# A nanobody against the HPt domain-containing protein from Spirochaetales

The target is the HPt domain-containing protein from Spirochaetales, possibly shown as a single domain of a longer chain.

Target sequence: MTGNMGKYNWEASAAQIGLAEIVFKRMVEIFIRETEADLKKLEQSCDLGDSEEIVLTAHHIKGAALNMEFNKLAQAAKNLENEARQGKLESAARSRAIIETELVEIRHSLS

Starting nanobody: QVQLQESGGGLVQPGGSLRLSCAASGTILSNSSVGWYRQAPGKERELVASIFRYGGTVYAESVEGRFTISRDNVKNTLYLQMNSLKPEDTAMYYCRDNYRLSWGQGTQVTVSS

Predicted starting complex, target first:
Amino acid sequence: MTGNMGKYNWEASAAQIGLAEIVFKRMVEIFIRETEADLKKLEQSCDLGDSEEIVLTAHHIKGAALNMEFNKLAQAAKNLENEARQGKLESAARSRAIIETELVEIRHSLS
Amino acid sequence: QVQLQESGGGLVQPGGSLRLSCAASGTILSNSSVGWYRQAPGKERELVASIFRYGGTVYAESVEGRFTISRDNVKNTLYLQMNSLKPEDTAMYYCRDNYRLSWGQGTQVTVSS
């Protein structure tokens, strides 16, 4: 539980781009909501076997995560993108689960 | 090849308004998180405003209520409406496609008497 409390320093992250901490936290809330929407698309795309849509959605999650400097989430999205291109669906499911776990940790760190 | 071209900068008096544009090619802005950044002389580049893929927006505290970010999906163009401009808004303004991590060339905004 407590390991992730030291993982994110919202004050430092906000300062890197010139934002007040409370404004940066609003940006994190938007990121969470949008990534949750993308995760629902991934679930549907995985169920349908739509590799092109999986690749596209993973690419978008990766970019958004890199912009927020959520590097572990971004790496999982990069892995998912690559695995989907290669048809490695079991590895892709694992990468998707990592994204979900990191998103939960980010949400908890806001509290 | 992502190409981002900013325009609309210039010299304006305090209290004035400008509208910046960022025309994009090689990427579709409606599928991206995109934003405006600025850099004043001797300062670090800082976020001014972002608009996310699904329409959420964020503004720096110093510009909230005065600046409005928007996106025209038909023209594939990002806008920044800047009202009630202050001398401290003087900077080079850049647009950025946050998903592709691409920058434009910049457009200068100078707010001076």
């Amino acid at each position: 539980m407590t390991g992730n409390m030291g993982k994110y320093n919202w004050e430092a992250s906000a300062a890197q781009i010139g934002l007040a901490e409370i404004v940066f936290k609003r940006m994190v809330e938007i990121f969470i909501r949008e990534t949750e929407a993308d995760l629902k698309k991934l679930e549907q795309s995985c169920d349908l076997g739509d590799s092109e849509e999986i690749v596209l959605t993973a690419h978008h999650i990766k970019g958004a995560a890199l912009n927020m400097e959520f590097n572990k989430l971004a790496q999982a999205a990069k892995n998912l993108e690559n695995e989907a291109r290669q048809g490695k669906l079991e590895s892709a499911a694992r990468s998707r689960a990592i994204i979900e776990t990191e998103l939960v940790e980010i949400r908890h760190s806001l509290s | 090849q992502v190409q981002l071209q900013e325009s609309g900068g210039g010299l304006v008096q305090p209290g004035g308004s400008l509208r910046l544009s960022c025309a994009a090619s090689g990427t579709i802005l409606s599928n991206s998180s995109v934003g405006w950044y600025r850099q004043a002389p001797g300062k670090e580049r800082e976020l001014v405003a972002s608009i996310f893929r699904y329409g959420g927006t964020v503004y720096a505290e110093s510009v909230e209520g005065r600046f409005t970010i928007s996106r025209d999906n038909v023209k594939n163009t990002l806008y920044l409406q800047m009202n009630s401009l202050k001398p401290e808004d003087t900077a080079m303004y850049y647009c950025r496609d946050n998903y592709r991590l691409s920058w434009g060339q910049g457009t200068q905004v100078t707010v001076s008497s």

Every structure and every binding outcome below is computed, not measured, so read each one as a prediction. Residues are numbered sequentially along each chain as shown.

## V58I

The first round makes one replacement in CDR2, V58I, and predicted affinity is higher than the parent's. Val58 in the starting nanobody packs against the target's Met27 alone. Ile58 still covers Met27 and also reaches the target's Arg26 and Ile30. The likely reason is size: isoleucine is slightly larger than valine and just as greasy, so it can bury more surface against this hydrophobic patch. V58I is carried forward, and the design that holds it becomes the parent.

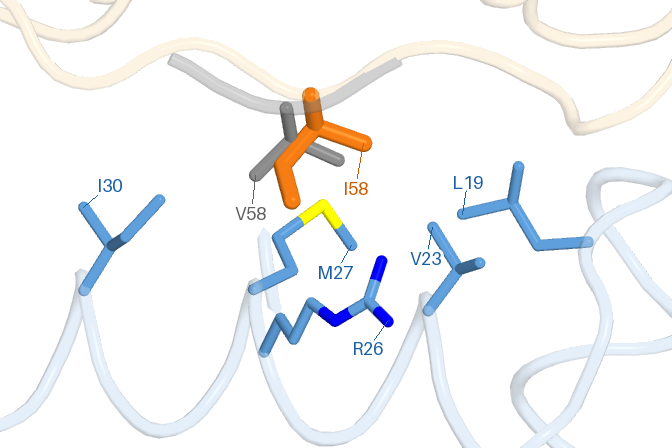
V58I in close-up, with the old side chain gray, the new one orange and the target's Leu19, Val23, Arg26, Met27 and Ile30 blue. In every panel, a dashed line is a polar contact in that particular model; the discussion ignores those that don't recur across predictions.

## F52L/I58P

Two CDR2 replacements arrive together, F52L and I58P, and the design scores far below the parent. In the parent, Phe52 lies against the target's Met27 and Ile30, and Ile58 covers the same two residues plus Arg26. With both changed, the model no longer settles on a reliable placement for the binder, so neither new residue can be assigned contacts. Proline restricts the backbone and leucine lacks phenylalanine's aromatic ring; either could plausibly hurt, and this pair cannot separate them. The parent stays.

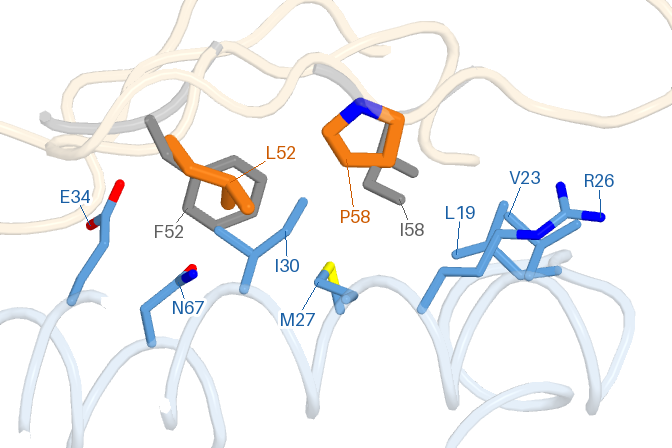
F52L and I58P laid onto the parent's pose, near the target's Leu19, Val23, Arg26, Met27, Ile30, Glu34 and Asn67.

## Y59D/Y99F

This round pairs Y59D, at the end of CDR2, with Y99F in CDR3. Predicted affinity is far lower. Tyr59 only grazes the target's Val23 in the parent, while Tyr99 packs against Gly63 and Ala64. In the variant the whole binder sits differently: Asp59 makes slight contact with Arg26, and Phe99 rests against Ile30, Phe31, Glu34, Ala64 and Met68. Phe99 therefore touches more of the target than Tyr99 did, so the contacts at these two positions do not explain the drop. The parent is unchanged.

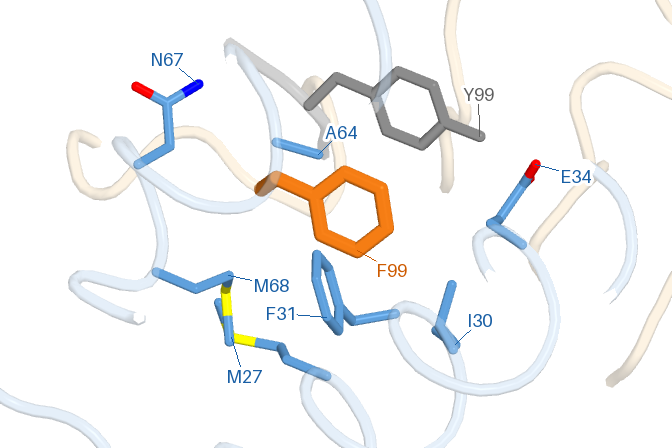
Y99F in close-up, with the old binder laid onto the new pose and the target's Met27, Ile30, Phe31, Glu34, Ala64, Asn67 and Met68 drawn.

## R96F/N98K

Both replacements here fall in CDR3, R96F and N98K, and the result scores far below the parent. The two original residues face the same target side chain, Asn67: Asn98 packs against it and Arg96 touches it lightly. The variant has no dependable predicted pose, so neither Phe96 nor Lys98 has contacts worth reading. One plausible reading is that phenylalanine offers a polar asparagine no hydrogen-bonding side chain, but the share owed to each replacement is unknown. The parent stays.

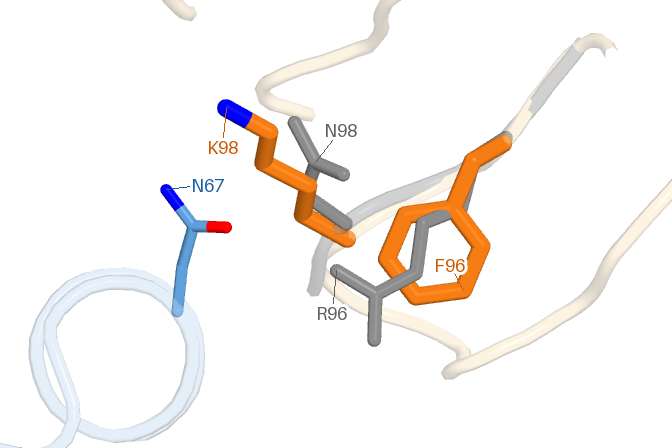
R96F and N98K laid onto the parent's pose, beside the target's Asn67.

## R53N/Y99F

R53N in CDR2 is combined with Y99F in CDR3, and predicted affinity is far lower than the parent's. Arg53 forms a salt bridge with the target's Asp38, and it hydrogen-bonds to and packs against His60, despite having the like-charged Lys41 close by. Tyr99 covers Gly63 and Ala64. Once both are replaced, the model cannot place the binder with confidence. Asparagine is uncharged and cannot form the salt bridge with Asp38, which probably contributes, though Y99F may matter too. The design is not carried forward.

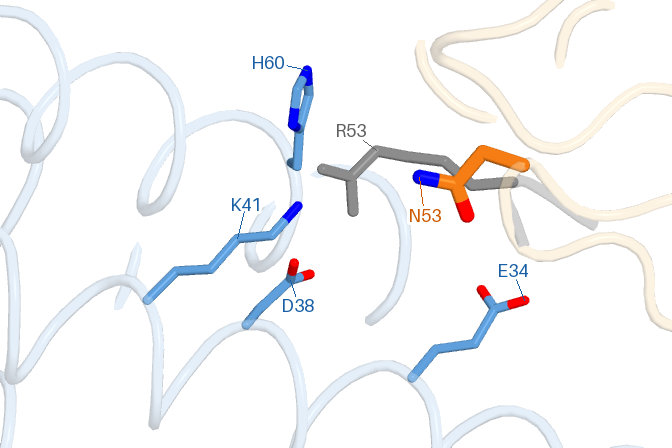
R53N laid onto the parent's pose, with the target's Glu34, Asp38, Lys41 and His60.

## F52L/Y54H/I58Q

Three CDR2 replacements are made at once, F52L, Y54H and I58Q, and the variant scores far below the parent. Tyr54 is a busy residue in the parent. Its backbone hydrogen-bonds to the target's Glu34, its side chain hydrogen-bonds to Asp38 and Lys41, and it packs against Glu34, Ala37 and Asp38. His54 keeps only packing on Ala37. Leu52 moves off Met27 and Ile30 to lie against Arg33 and Glu34, and Gln58 makes only glancing contacts, all within a shifted pose. Putting polar glutamine where isoleucine met a greasy patch is a likely cost, but the three effects cannot be told apart. The parent remains.

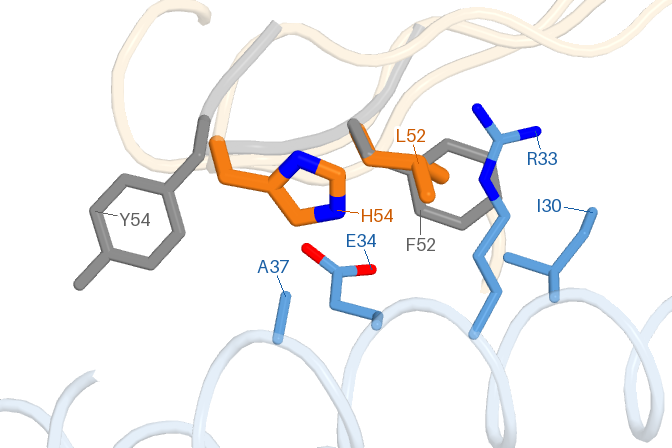
F52L and Y54H in close-up, with the old binder laid onto the new pose and the target's Ile30, Arg33, Glu34 and Ala37 drawn.

## S32T/Y99D/R100Y

One CDR1 replacement, S32T, joins two in CDR3, Y99D and R100Y. Predicted affinity is higher than the parent's. Ser32 and Arg100 have no steady contact with the target beforehand, and Tyr99 packs on Gly63 and Ala64. Afterwards Thr32 brushes His60, Asp99 hydrogen-bonds to His60, and Tyr100 packs against His59 and His60. Elsewhere, Arg53 loses its hydrogen bond to His60 and Tyr54 loses its bond to Lys41, while Asn31 and Arg96 gain hydrogen bonds to His60 and Asn67. A polar or acidic partner and an aromatic ring both suit histidines, which may explain the gain, though credit belongs to the trio. All three replacements are carried into the new parent.

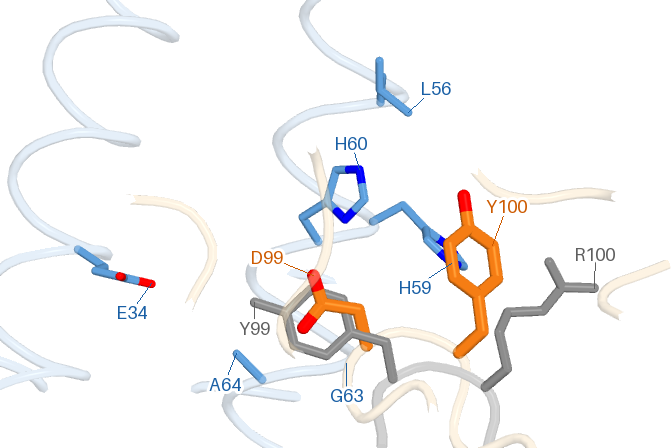
Y99D and R100Y in close-up, with the target's Glu34, Leu56, His59, His60, Gly63 and Ala64.

## Y54D

Y54D, in CDR2, is tested alone, and it scores far below the parent. Tyr54 packs on the target's Glu34 and Ala37, hydrogen-bonds to Asp38, and makes a backbone hydrogen bond to Glu34. Asp54 loses all of that. It gains a salt bridge with Arg33, and the binder's Arg53 gains one with Glu34, yet these do not make up the difference. The probable problem is charge: a negative side chain now sits close to the target's negative Glu34, where a neutral aromatic one used to pack. The parent stays.

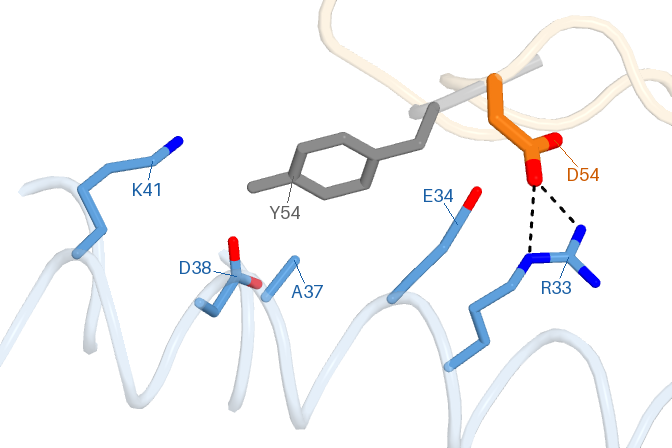
Y54D in close-up, with the target's Arg33, Glu34, Ala37, Asp38 and Lys41.

## S33W/G56S

S33W in CDR1 comes with G56S in CDR2, and the design scores above the parent. Ser33 makes no steady contact with the target. Trp33 packs against Met27, Ala64, Asn67 and Met68. At position 56, glycine only skims Ile30 and Glu34, whereas Ser56 packs on Ile30. Asn98 also gains a hydrogen bond to Asn67, while Asn31 loses its backbone bond to His60. A large aromatic side chain over a surface rich in methionine probably helps by burying hydrophobic area, but the two replacements are never tested apart. Both are carried forward.

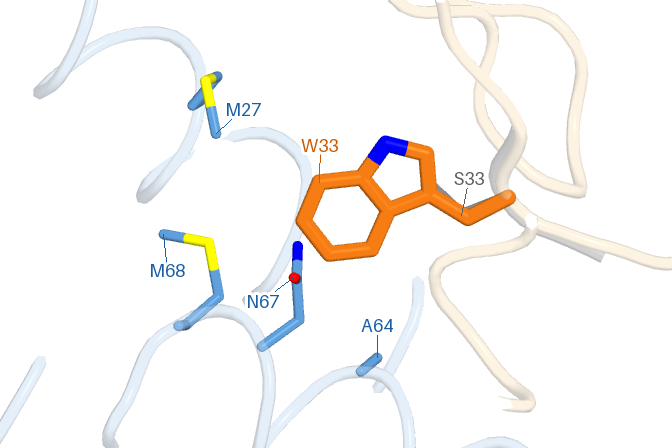
S33W in close-up, with the target's Met27, Ala64, Asn67 and Met68.

## F52R/Y100A

F52R in CDR2 and Y100A in CDR3 are tried together, and predicted affinity is far lower. Phe52 packs on the target's Met27, Ile30 and Glu34; Tyr100 covers His59 and His60. The variant yields no trustworthy pose. Arginine brings a charge to a mostly hydrophobic spot, and alanine is too small to replace tyrosine's ring, so each change could plausibly do harm. The parent is kept.

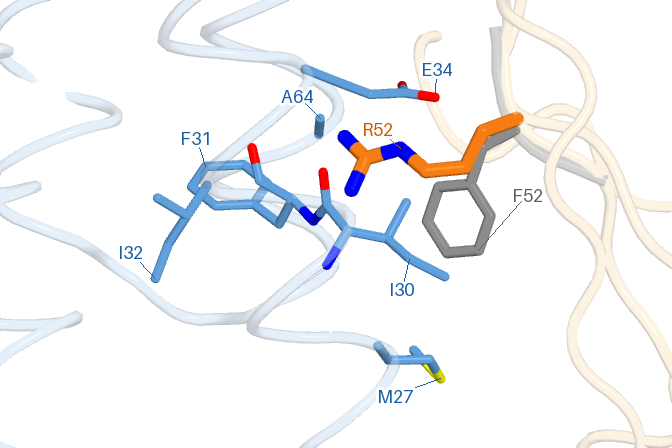
F52R laid onto the parent's pose, with the target's Met27, Ile30, Phe31, Ile32, Glu34 and Ala64.

## F52H/G55R

Position 52 changes again, now as F52H, alongside G55R, also in CDR2. The pair scores below the parent, a plain drop rather than a collapse. His52 still packs on the target's Met27 and Ile30 but loses Glu34. Arg55 touches Glu34 only lightly, as Gly55 did, and Asn31 regains its backbone hydrogen bond to His60. Histidine is more polar than phenylalanine and so probably fits the greasy contacts less well, although G55R may share the blame. The parent stays.

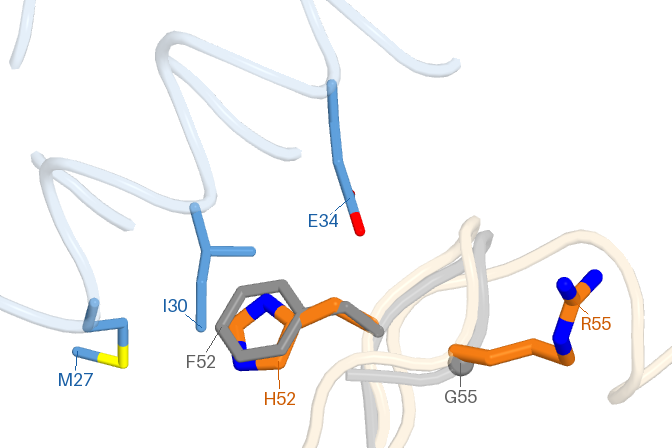
F52H and G55R in close-up, with the target's Met27, Ile30 and Glu34.

## R53Y/Y59L

R53Y and Y59L, both in CDR2, are replaced together, and predicted affinity is far lower than the parent's. Tyr53 keeps the backbone hydrogen bond to the target's Glu34 and the packing on His60, but the salt bridge with Asp38 is gone. Leu59 grazes Val23 just as Tyr59 did. In CDR3, Asp99 loses its contacts with His60 and Tyr100 no longer packs on His59. Loss of the positive charge facing Asp38 is a reasonable partial explanation. The design is set aside.

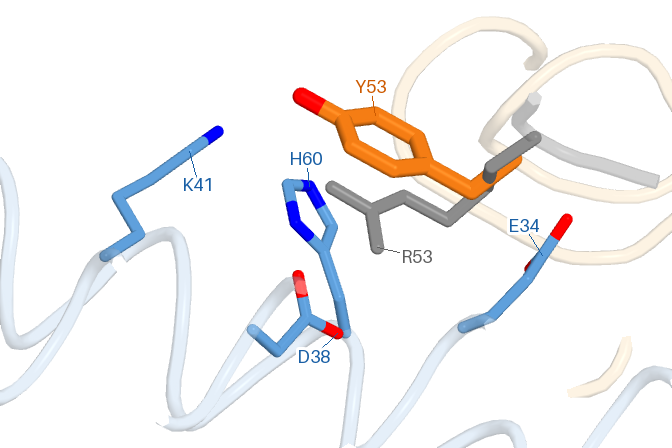
R53Y in close-up, with the target's Glu34, Asp38, Lys41 and His60.

## R53T

R53T is a single replacement at the same CDR2 position, and it scores below the parent. Thr53 keeps the backbone hydrogen bond to the target's Glu34 and gains a hydrogen bond to His60, but it has no salt bridge with Asp38. Asn98 also loses its hydrogen bond to Asn67. With nothing else replaced, the missing positive charge is the likeliest cause. The parent stays.

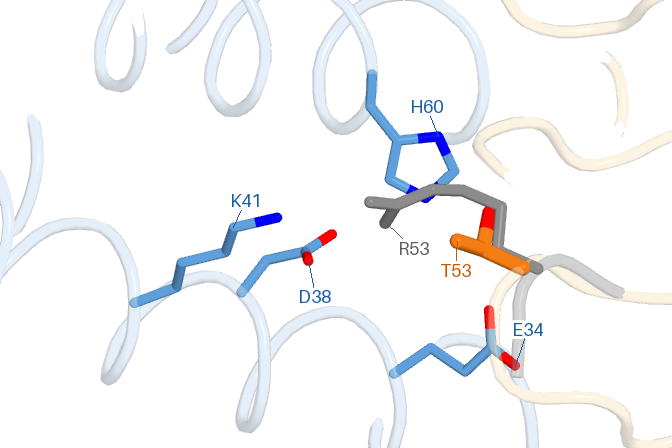
R53T in close-up, with the target's Glu34, Asp38, Lys41 and His60.

## I58V/S56A

This round trims two CDR2 side chains, I58V and S56A, and predicted affinity is essentially level with the parent's. Ala56 packs on the target's Ile30 as Ser56 does. Val58 keeps Met27 but gives up Val23, Arg26 and Ile30. Meanwhile Leu47 picks up packing on Met27, and Thr57 gains a backbone hydrogen bond to Arg26, which may offset the loss. With no gain, the parent is retained.

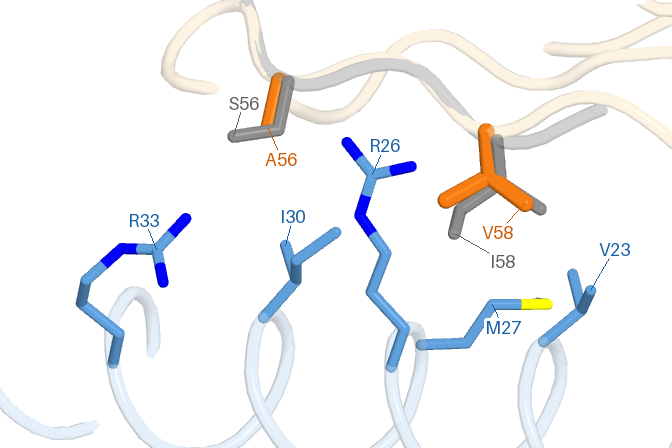
I58V and S56A in close-up, with the target's Val23, Arg26, Met27, Ile30 and Arg33.

## R53K/D99S

R53K in CDR2 is paired with D99S in CDR3, and the result scores about the same as the parent. Lys53 keeps both the salt bridge with the target's Asp38 and the backbone hydrogen bond to Glu34, losing only the packing on His60. Ser99 still packs on His60 but no longer hydrogen-bonds to it. Asn98 loses its bond to Asn67, while Asn31 regains one to His60. Lysine carries the same charge as arginine, which probably explains why so little changes. The parent stays.

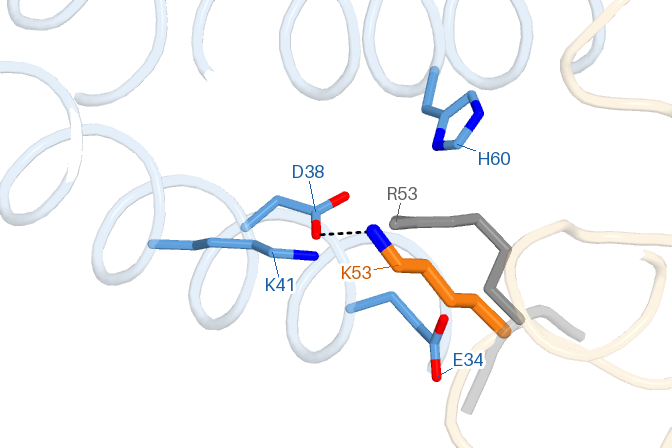
R53K in close-up, with the target's Glu34, Asp38, Lys41 and His60.

## Y54R/I58P

Y54R and I58P, both in CDR2, are made together, and the design scores far below the parent. Tyr54 contributes its contacts with the target's Glu34, Ala37 and Asp38, and Ile58 its packing on Val23, Arg26, Met27 and Ile30. The model finds no reliable pose for the variant, so the contacts cannot show which replacement matters more. Proline's rigid backbone is one plausible culprit. The parent is unchanged.

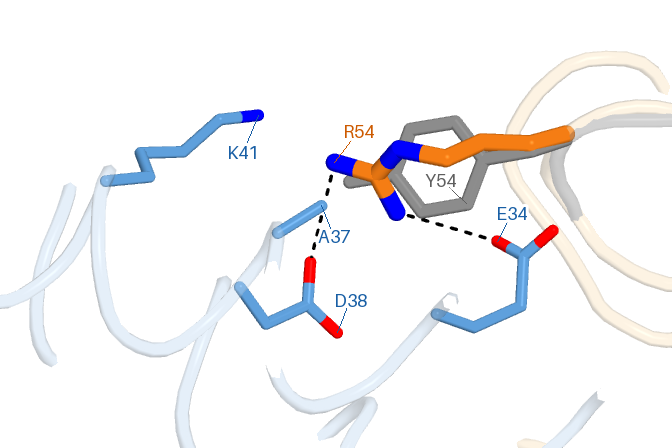
Y54R laid near the target's Glu34, Ala37, Asp38 and Lys41.

## The overall best

The best design is the parent set by S33W/G56S, which also holds V58I and S32T/Y99D/R100Y. Its predicted affinity is far higher than the starting nanobody's.

Final nanobody: QVQLQESGGGLVQPGGSLRLSCAASGTILSNTWVGWYRQAPGKERELVASIFRYGSTIYAESVEGRFTISRDNVKNTLYLQMNSLKPEDTAMYYCRDNDYLSWGQGTQVTVSS

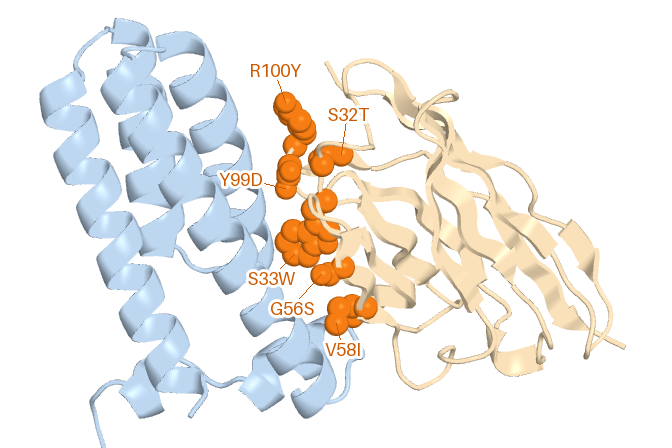
The whole final complex, with the target pale blue, the binder pale orange and the side chains that differ from the start shown as orange spheres.

## What this target wants from a binder

The predictions favor a greasy CDR2 surface over the target's Met27 and Ile30. Phenylalanine is the best residue tried at position 52; leucine, arginine and histidine all come with lower scores, though never alone. Position 58 suits a branched hydrophobic side chain. Isoleucine beats valine in the starting nanobody, but the two are nearly level later, when S56A is also present. Proline and glutamine at 58 appear only in designs that fall far behind, always with other replacements.

Next to that patch, position 53 needs a positive charge for the target's Asp38. Arginine and lysine keep the salt bridge, while threonine alone costs predicted affinity, and asparagine and tyrosine do so in company. Position 54 favors tyrosine. Aspartate there is clearly unfavorable by itself, and histidine and arginine fare badly in combinations.

In CDR1, tryptophan at 33 looks valuable against Met27, Ala64, Asn67 and Met68, with the caveat that it arrives with Ser56. In CDR3, the histidines at 59 and 60 seem to suit a small polar or acidic residue at 99 and an aromatic one at 100, again judged only from combinations. Arg96 and Asn98 are best left to face Asn67, since changing both together is strongly unfavorable. Leu47 and Leu101 also pack on the target, on Ile17 and Leu19 and on Leu66 respectively, but neither is varied, so their importance is untested.

Above all, the predictions advise against placing negative charge beside Glu34, removing the positive charge opposite Asp38, or putting polar or rigid residues against the Met27 and Ile30 patch.